# Antibody substitutions at a surface of Bacillales threonine dehydratase

The surface this antibody Fv covers on threonine dehydratase from Bacillales has three parts: a loop bearing a phenylalanine, a run of acidic residues, and a helix face mixing hydrophobic and polar side chains.

Target sequence: MEFSLCSFDGALPVEVTIDEDNGRYMIRKSDTSGEFFNSPFELIAWVKAHFQEDDFCDPQEFKAMISQLSEYENAS

Starting antibody: VH: QVQLQQSGPELEKPGASVKISCKASGYDFTGGATNWVKQSHGKSLEWIGLISPRYDQTSYNQKFRGKATLTVDKSSSTAYMDLLSLTSEDSAVYFCARRYGFFSPQEYWGSGTPVTVSS VL: DIELTQSPAIMSASPGEKVTMTCSASSSLAIIHWYQQKSGTSPKRWIYDASYPASGVPGRFSGSGSGNSYSLTISSVEAEDDATYYCQQTLSRPRTFGSGTKVEIK

Computed backbone of the complex, before any changes:
């Protein structure tokens, strides 16, 4: 699953990637700096700790991303 | 050092307007939204709305639409809130709050601006 | 609006006691923060995203919970913990706060 969100930090979107097929769990911020994670759960924890709805241009897109990440986290 | 300096106490009559300021220093003013919060005496906190200075984008709690107007002055690193058509129900302490930049859990609050509306 | 219900509204504790307070959300999907407010001062973000202590928060404070139910625990209260504690959700607009739990240290 992948998310691309407009943020107020810069012109480039914030990108959140959970790619289980390739074992790739990453966030790319508006300044193109990135965070890499060893698991989807570490990525989700980081998102919840650092992202809030007022960082993003469309709060409904942020809410939808959090909802999908939470469903992913709870799926078993 | 991050600081949010709010304007001083206001005493007003019903029907008047008041403008509250929140000046940011010690970090990039465009690096986060300013949130405004109302606390009536001895009561819980109500979110009024926010303004993002990078794009001048506002969002209001529907309860405060028509009551509060949020603006910014980027050149002075100051956020403002206008309260219109004051009533005794507007008597409260009003806070501004900001995070230390985008994608940061660190949050800073002003000391609050008391507004008293008396007949 | 997402309603946050805090319990208890008021509690007393003696220094050294363990204190637990709760925050119940009307929606199972929430991002919950905790604030400490001492009398005459502004609120301070105390715990963010349910369980992460803010900078400078003493180790005796811990948060837990998920979905609809969250708690803040003080493992061994101290006199300086005398304050009102609020929970807040920031996922849905409008942002909302709980009614608070006032902790009185005897």

Numbering runs sequentially along each chain rather than following an antibody scheme. All structures and shifts in binding described here come from computation, and none has been checked by experiment.

At the start, heavy-chain CDR-H2 meets target F8, arginines from CDR-H3 and CDR-L3 pair with target E53, D54 and D55, and the light chain reaches target F62, K63 and I66. Each mutant is compared with the current lead, initially this design.

## Mutant 1

Q: What do heavy-chain E107F and light-chain A30V do together?

A: The mutant ranks better and becomes the current lead. Neither position, in CDR-H3 and CDR-L1 respectively, holds a steady target contact before or after. Light-chain L29 gains packing on target K63, while light-chain I31 leaves target F62 and I66, and light-chain Y48 leaves target A49. An indirect effect on loop shape is possible, but the contacts do not explain the gain or single out either substitution.

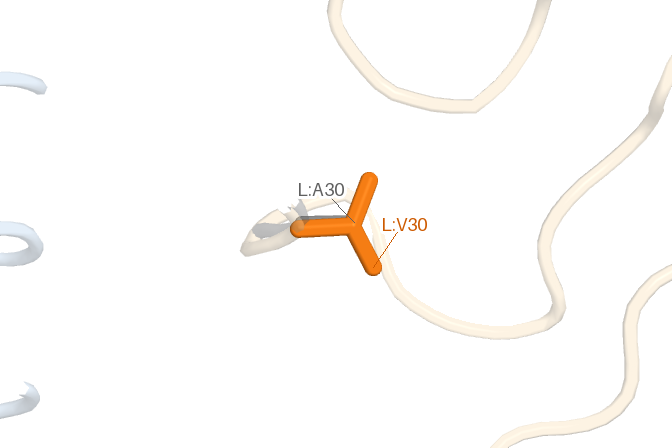
Light-chain A30V is shown with the old side chain gray and the new one orange; target residues, blue in close-ups, are too distant to appear here. These views use one predicted model apiece and draw its polar contacts as dashes; the text goes by what most predictions agree on, which may be fewer bonds.

## Mutant 2

Q: How does heavy-chain L50F with light-chain D49E fare?

A: It underperforms in silico. In CDR-H2, the phenylalanine packs against target D54, which leucine only grazes, but heavy-chain R99 loses its salt bridge to that aspartate. The longer CDR-L2 acid keeps its contacts with target K48 and A49. The ring may disturb charge pairing, though neither substitution is tested alone.

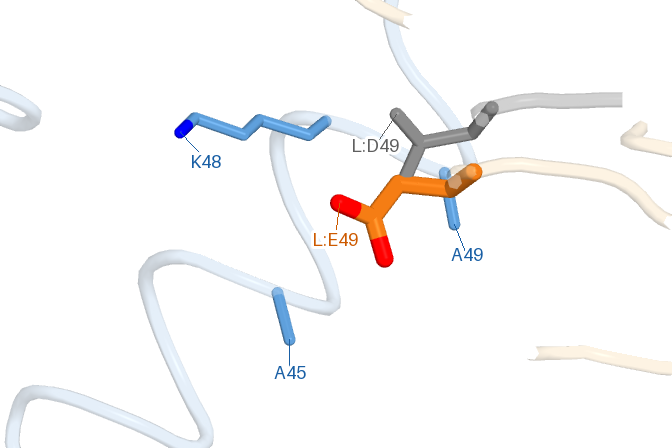
Light-chain D49E is shown with target A45, K48 and A49.

## Mutant 3

Q: What follows from heavy-chain F102Y and F103I?

A: The pair ranks far worse. In the current lead, these CDR-H3 rings cover much of the site: F102 lies against target F8, D9 and D55, and F103 against target D9, F51, D55 and F56. The mutant cannot be placed reliably on the target, so any harm from the added hydroxyl or the lost ring is conjecture.

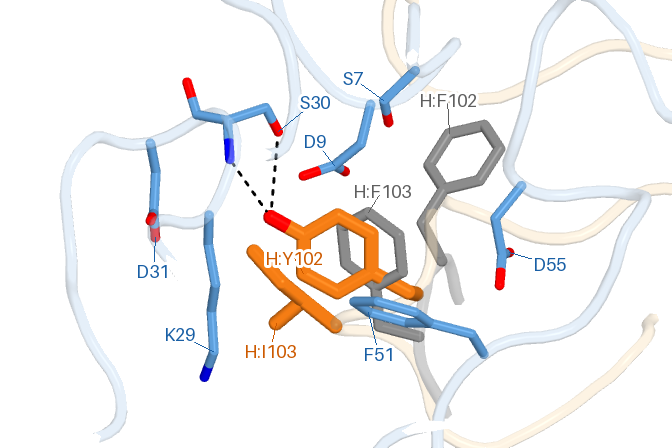
Heavy-chain F102Y and F103I appear with target S7, D9, K29, S30, D31, F51 and D55.

## Mutant 4

Q: What is the effect of heavy-chain L50A?

A: The modelled interaction gets weaker. Alanine gives up leucine's light touch on target D54, and new packing elsewhere does not compensate. Leucine may fill space that supports neighbouring side chains.

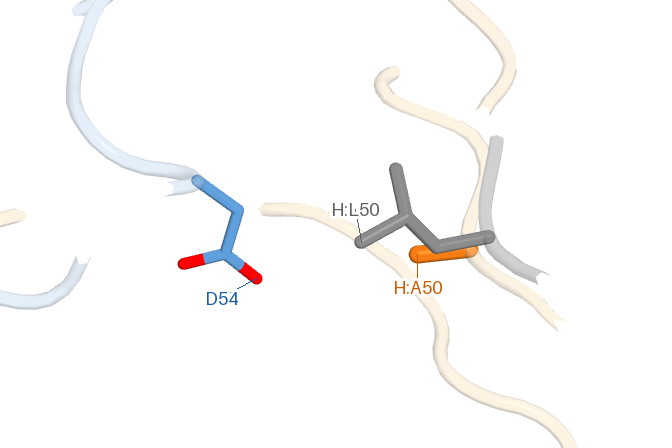
Heavy-chain L50A is shown with target D54.

## Mutant 5

Q: How do heavy-chain R54I and light-chain Y52T compare with the current lead?

A: Together they are predicted to destabilize the complex. The CDR-H2 arginine hydrogen-bonds to the backbone of target F8 and D9, which an isoleucine side chain cannot do. The CDR-L2 tyrosine rests on target A49, a contact the shorter threonine loses. Either loss could matter.

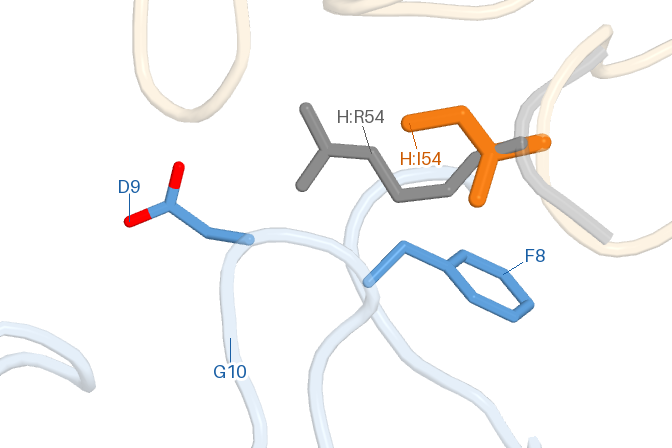
Heavy-chain R54I appears with target F8, D9 and G10.

## Mutant 6

Q: What happens with heavy-chain R54Y and R99H?

A: The mutant ranks far worse. It adopts a different pose, in which the tyrosine replaces none of heavy-chain R54's bonds to the target backbone. In CDR-H3, R99 forms salt bridges with target D54 and D55 and contacts target H50 and Q52, whereas histidine hydrogen-bonds to target D9. Shorter and mostly neutral, histidine probably suits the acidic patch poorly.

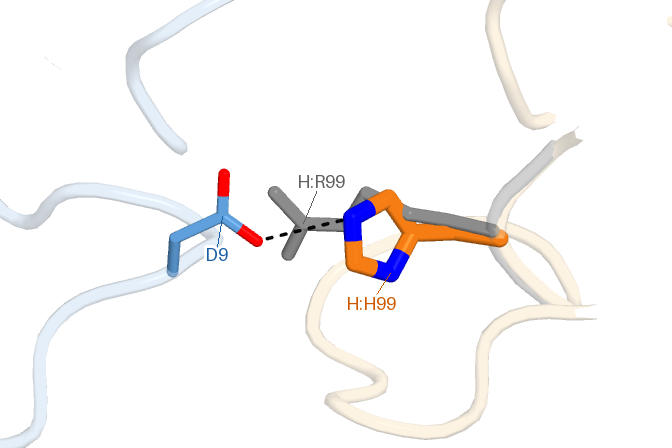
Heavy-chain R99H is shown with target D9, the old binder laid onto the new pose.

## Mutant 7

Q: What does heavy-chain S52I do?

A: It is predicted to stabilize the complex and joins heavy-chain E107F and light-chain A30V in the current lead. The CDR-H2 serine hardly reaches target F8, while isoleucine packs against its ring. Heavy-chain F103 also gains target V14. Covering an aromatic ring with a larger nonpolar side chain plausibly explains the gain.

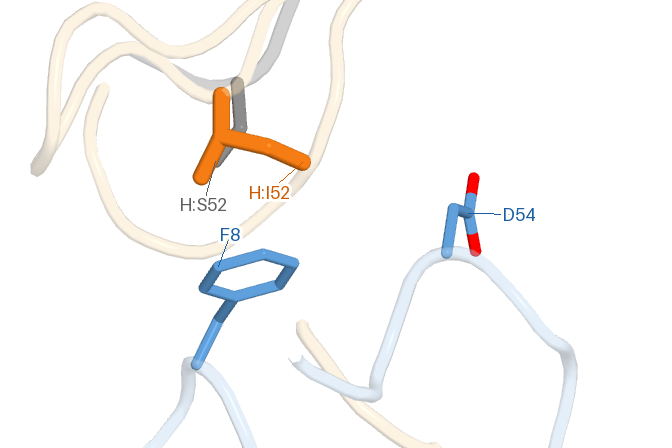
Heavy-chain S52I appears with target F8 and D54.

## Mutant 8

Q: How does heavy-chain N35H with light-chain L91R fare?

A: It underperforms in silico by a wide margin. In the current lead, the CDR-H1 asparagine brushes target D54, and the CDR-L3 leucine sits against target F62, K63 and I66. Both replacements are bulkier, but no dependable pose emerges to show what they do.

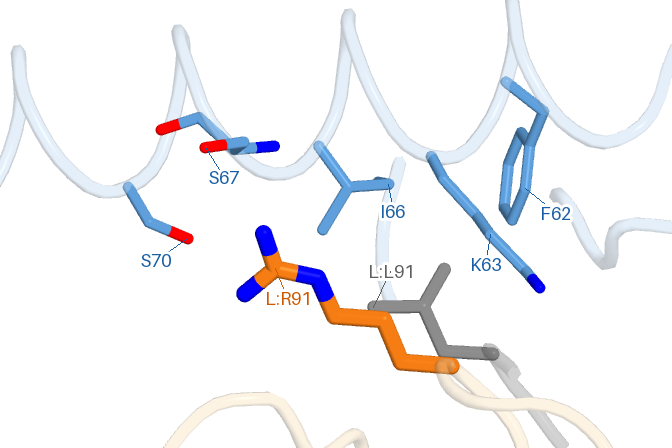
Light-chain L91R is shown with target F62, K63, I66, S67 and S70.

## Mutant 9

Q: What comes of heavy-chain I52L and light-chain L91V?

A: The combination ranks worse. The heavy-chain leucine still meets target F8, although its branching differs. The smaller light-chain valine keeps target K63 but loses F62 and I66. This pair alone cannot show which change in shape matters.

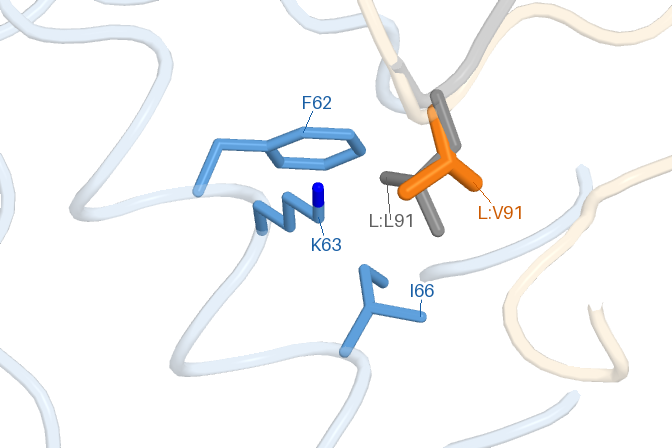
Light-chain L91V appears with target F62, K63 and I66.

## Mutant 10

Q: What do light-chain L29W and L91M do together?

A: The modelled interaction gets much weaker. In CDR-L1, L29 lies along target K63, I66 and S67, but tryptophan only skims S67. The methionine retains target K63 and loses F62 and I66. Both replacements are hydrophobic, which suggests that this helix also demands a matching shape.

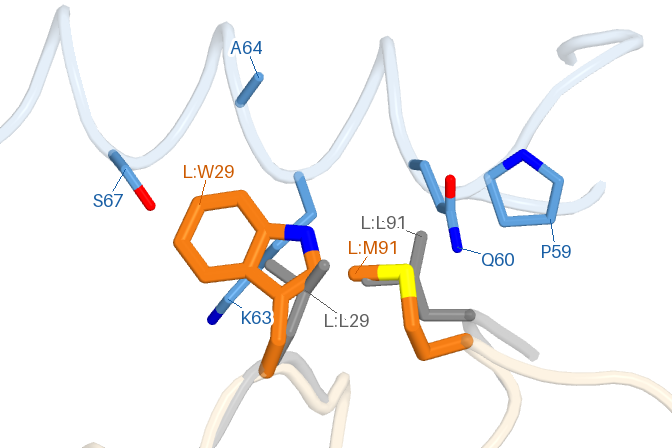
Light-chain L29W and L91M are shown with target P59, Q60, K63, A64 and S67, the old binder laid onto the new pose.

## Mutant 11

Q: How does light-chain L29D fare?

A: It is predicted to destabilize the complex. Aspartate could in principle pair with target K63, yet it makes only glancing contact and gives up leucine's packing along the helix. Light-chain S92 also loses its hydrogen bond to that lysine. Nonpolar fit seems more useful here than opposite charge.

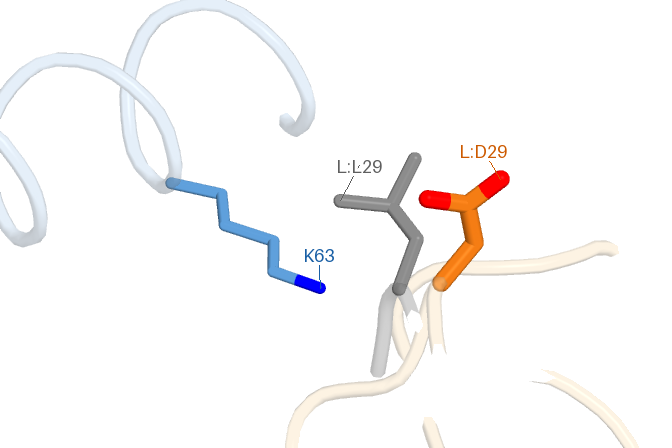
Light-chain L29D appears with target K63, the old binder laid onto the new pose.

## Mutant 12

Q: What follows from heavy-chain Y55F and F103I?

A: The mutant ranks far worse. The CDR-H2 ring still meets target F8 without its hydroxyl. Isoleucine at heavy-chain 103, however, loses the packing on target D9, V14, F51, D55 and F56, along with the backbone hydrogen bond to D55. That makes F103I, shared with mutant 3, the likelier cause, although it is not isolated.

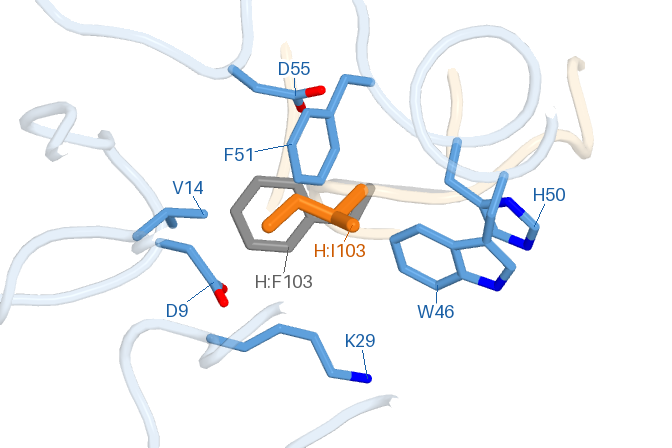
Heavy-chain F103I is shown with target D9, V14, K29, W46, H50, F51 and D55.

## Mutant 13

Q: What is the effect of heavy-chain F102K?

A: It underperforms in silico. Lysine forms a salt bridge with target D9 but loses the ring's contacts with target F8 and D55. Hydrogen bonds from heavy-chain R54 to target F8 and from the heavy-chain F103 backbone to target D55 also disappear. The new charge pair apparently cannot repay these losses.

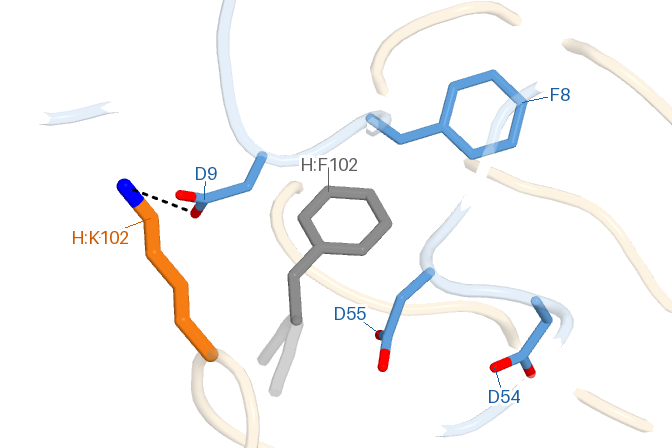
Heavy-chain F102K appears with target F8, D9, D54 and D55.

## Mutant 14

Q: What does light-chain L91V do alone?

A: It ranks about the same, and the current lead keeps its leucine. Valine holds target K63 and I66 while losing F62, and light-chain R95 gains a hydrogen bond to target Q52. This tolerance suggests that the decline in mutant 9 comes from heavy-chain I52L or from the combination.

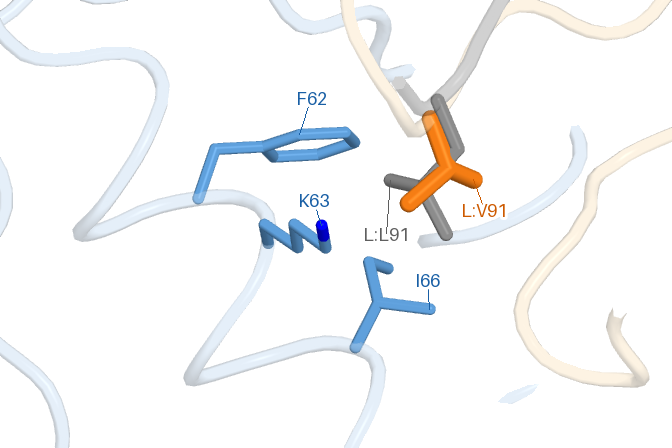
Light-chain L91V is shown with target F62, K63 and I66.

## Mutant 15

Q: How does heavy-chain F102L with light-chain R95S fare?

A: The pair is predicted to destabilize the complex severely. The heavy-chain leucine keeps target D9 and D55 but loses F8. In CDR-L3, the short, neutral serine cannot replace arginine's salt bridges with target E53 and D54. Lost charge pairing probably contributes, though the two effects cannot be separated.

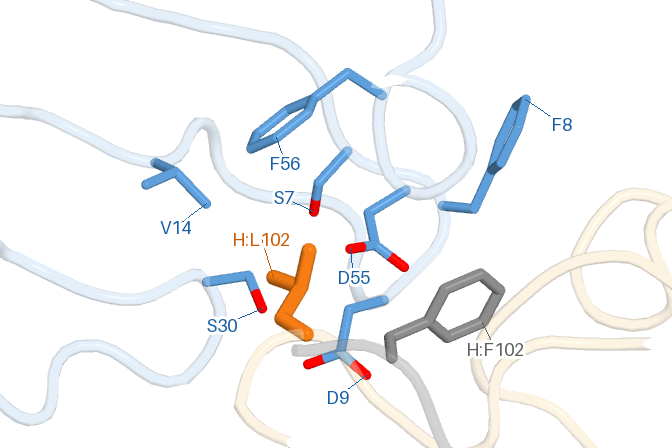
Heavy-chain F102L appears with target S7, F8, D9, V14, S30, D55 and F56.

## Mutant 16

Q: What does light-chain L91R do alone?

A: The modelled interaction gets much weaker. Hydrogen bonds with target K63 and S67 replace leucine's nonpolar packing. Light-chain L29 also loses target K63 and I66, and heavy-chain A33 loses target D54. A long, charged side chain seems to disrupt the fit, and it could by itself account for mutant 8.

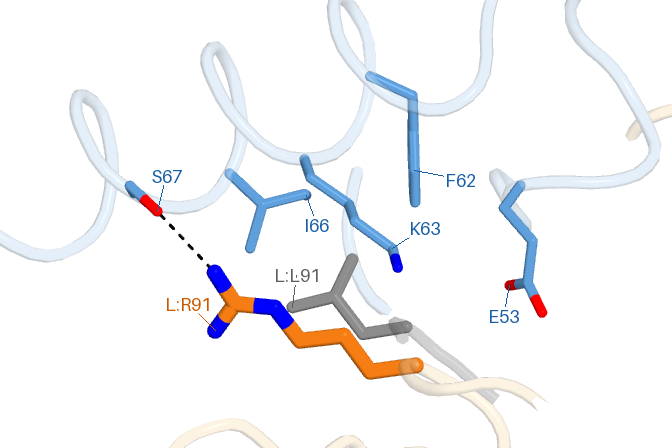
Light-chain L91R is shown with target E53, F62, K63, I66 and S67.

## Mutant 17

Q: What happens with light-chain L29Y?

A: It ranks far worse. Tyrosine meets target Q60 instead of K63, I66 and S67. Light-chain S92 loses its bond to target K63, and light-chain R93 leaves target P59. As with tryptophan, the ring appears too bulky for leucine's place.

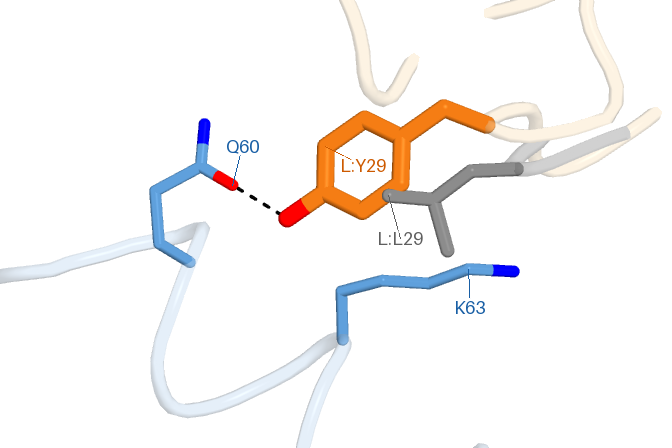
Light-chain L29Y appears with target Q60 and K63, the old binder laid onto the new pose.

## The final design

The best design overall is mutant 7, which carries heavy-chain S52I and E107F with light-chain A30V. It ranks far better than the start, and its interface is predicted with confidence.

Final antibody: VH: QVQLQQSGPELEKPGASVKISCKASGYDFTGGATNWVKQSHGKSLEWIGLIIPRYDQTSYNQKFRGKATLTVDKSSSTAYMDLLSLTSEDSAVYFCARRYGFFSPQFYWGSGTPVTVSS VL: DIELTQSPAIMSASPGEKVTMTCSASSSLVIIHWYQQKSGTSPKRWIYDASYPASGVPGRFSGSGSGNSYSLTISSVEAEDDATYYCQQTLSRPRTFGSGTKVEIK

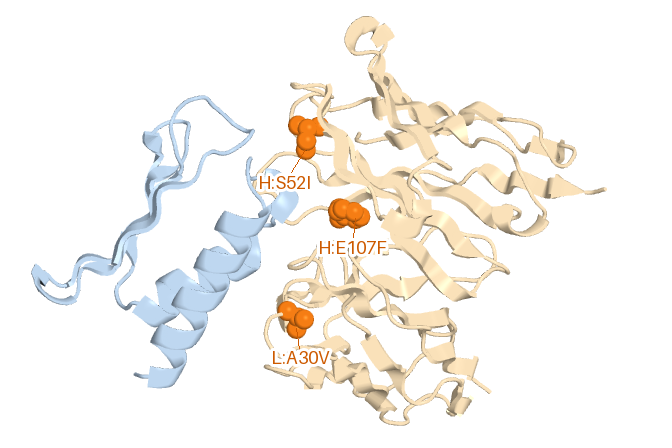
The whole final complex shows the target in pale blue and the binder in pale orange, with side chains that differ from the start as orange spheres.

## What this target wants from a binder

Around target F8 and D9, the predictions favor nonpolar cover backed by hydrogen bonds: isoleucine at heavy-chain 52, arginine at 54, and phenylalanines at 102 and 103, the latter reaching target V14, F51 and F56. At target E53, D54 and D55, they favor keeping the arginines at heavy-chain 99 and light-chain 95, alongside the untested light-chain R93. The evidence for heavy-chain 54, 99 and 103 and light-chain 95 comes from paired substitutions.

Along the target helix from F62 to S67, the predictions favor modest aliphatic side chains: leucine at light-chain 29, and leucine or valine at light-chain 91. They disfavor rings or an acid at light-chain 29, arginine at light-chain 91, and trimming heavy-chain L50 to alanine. They also weigh against trading established packing for a new salt bridge or hydrogen bond.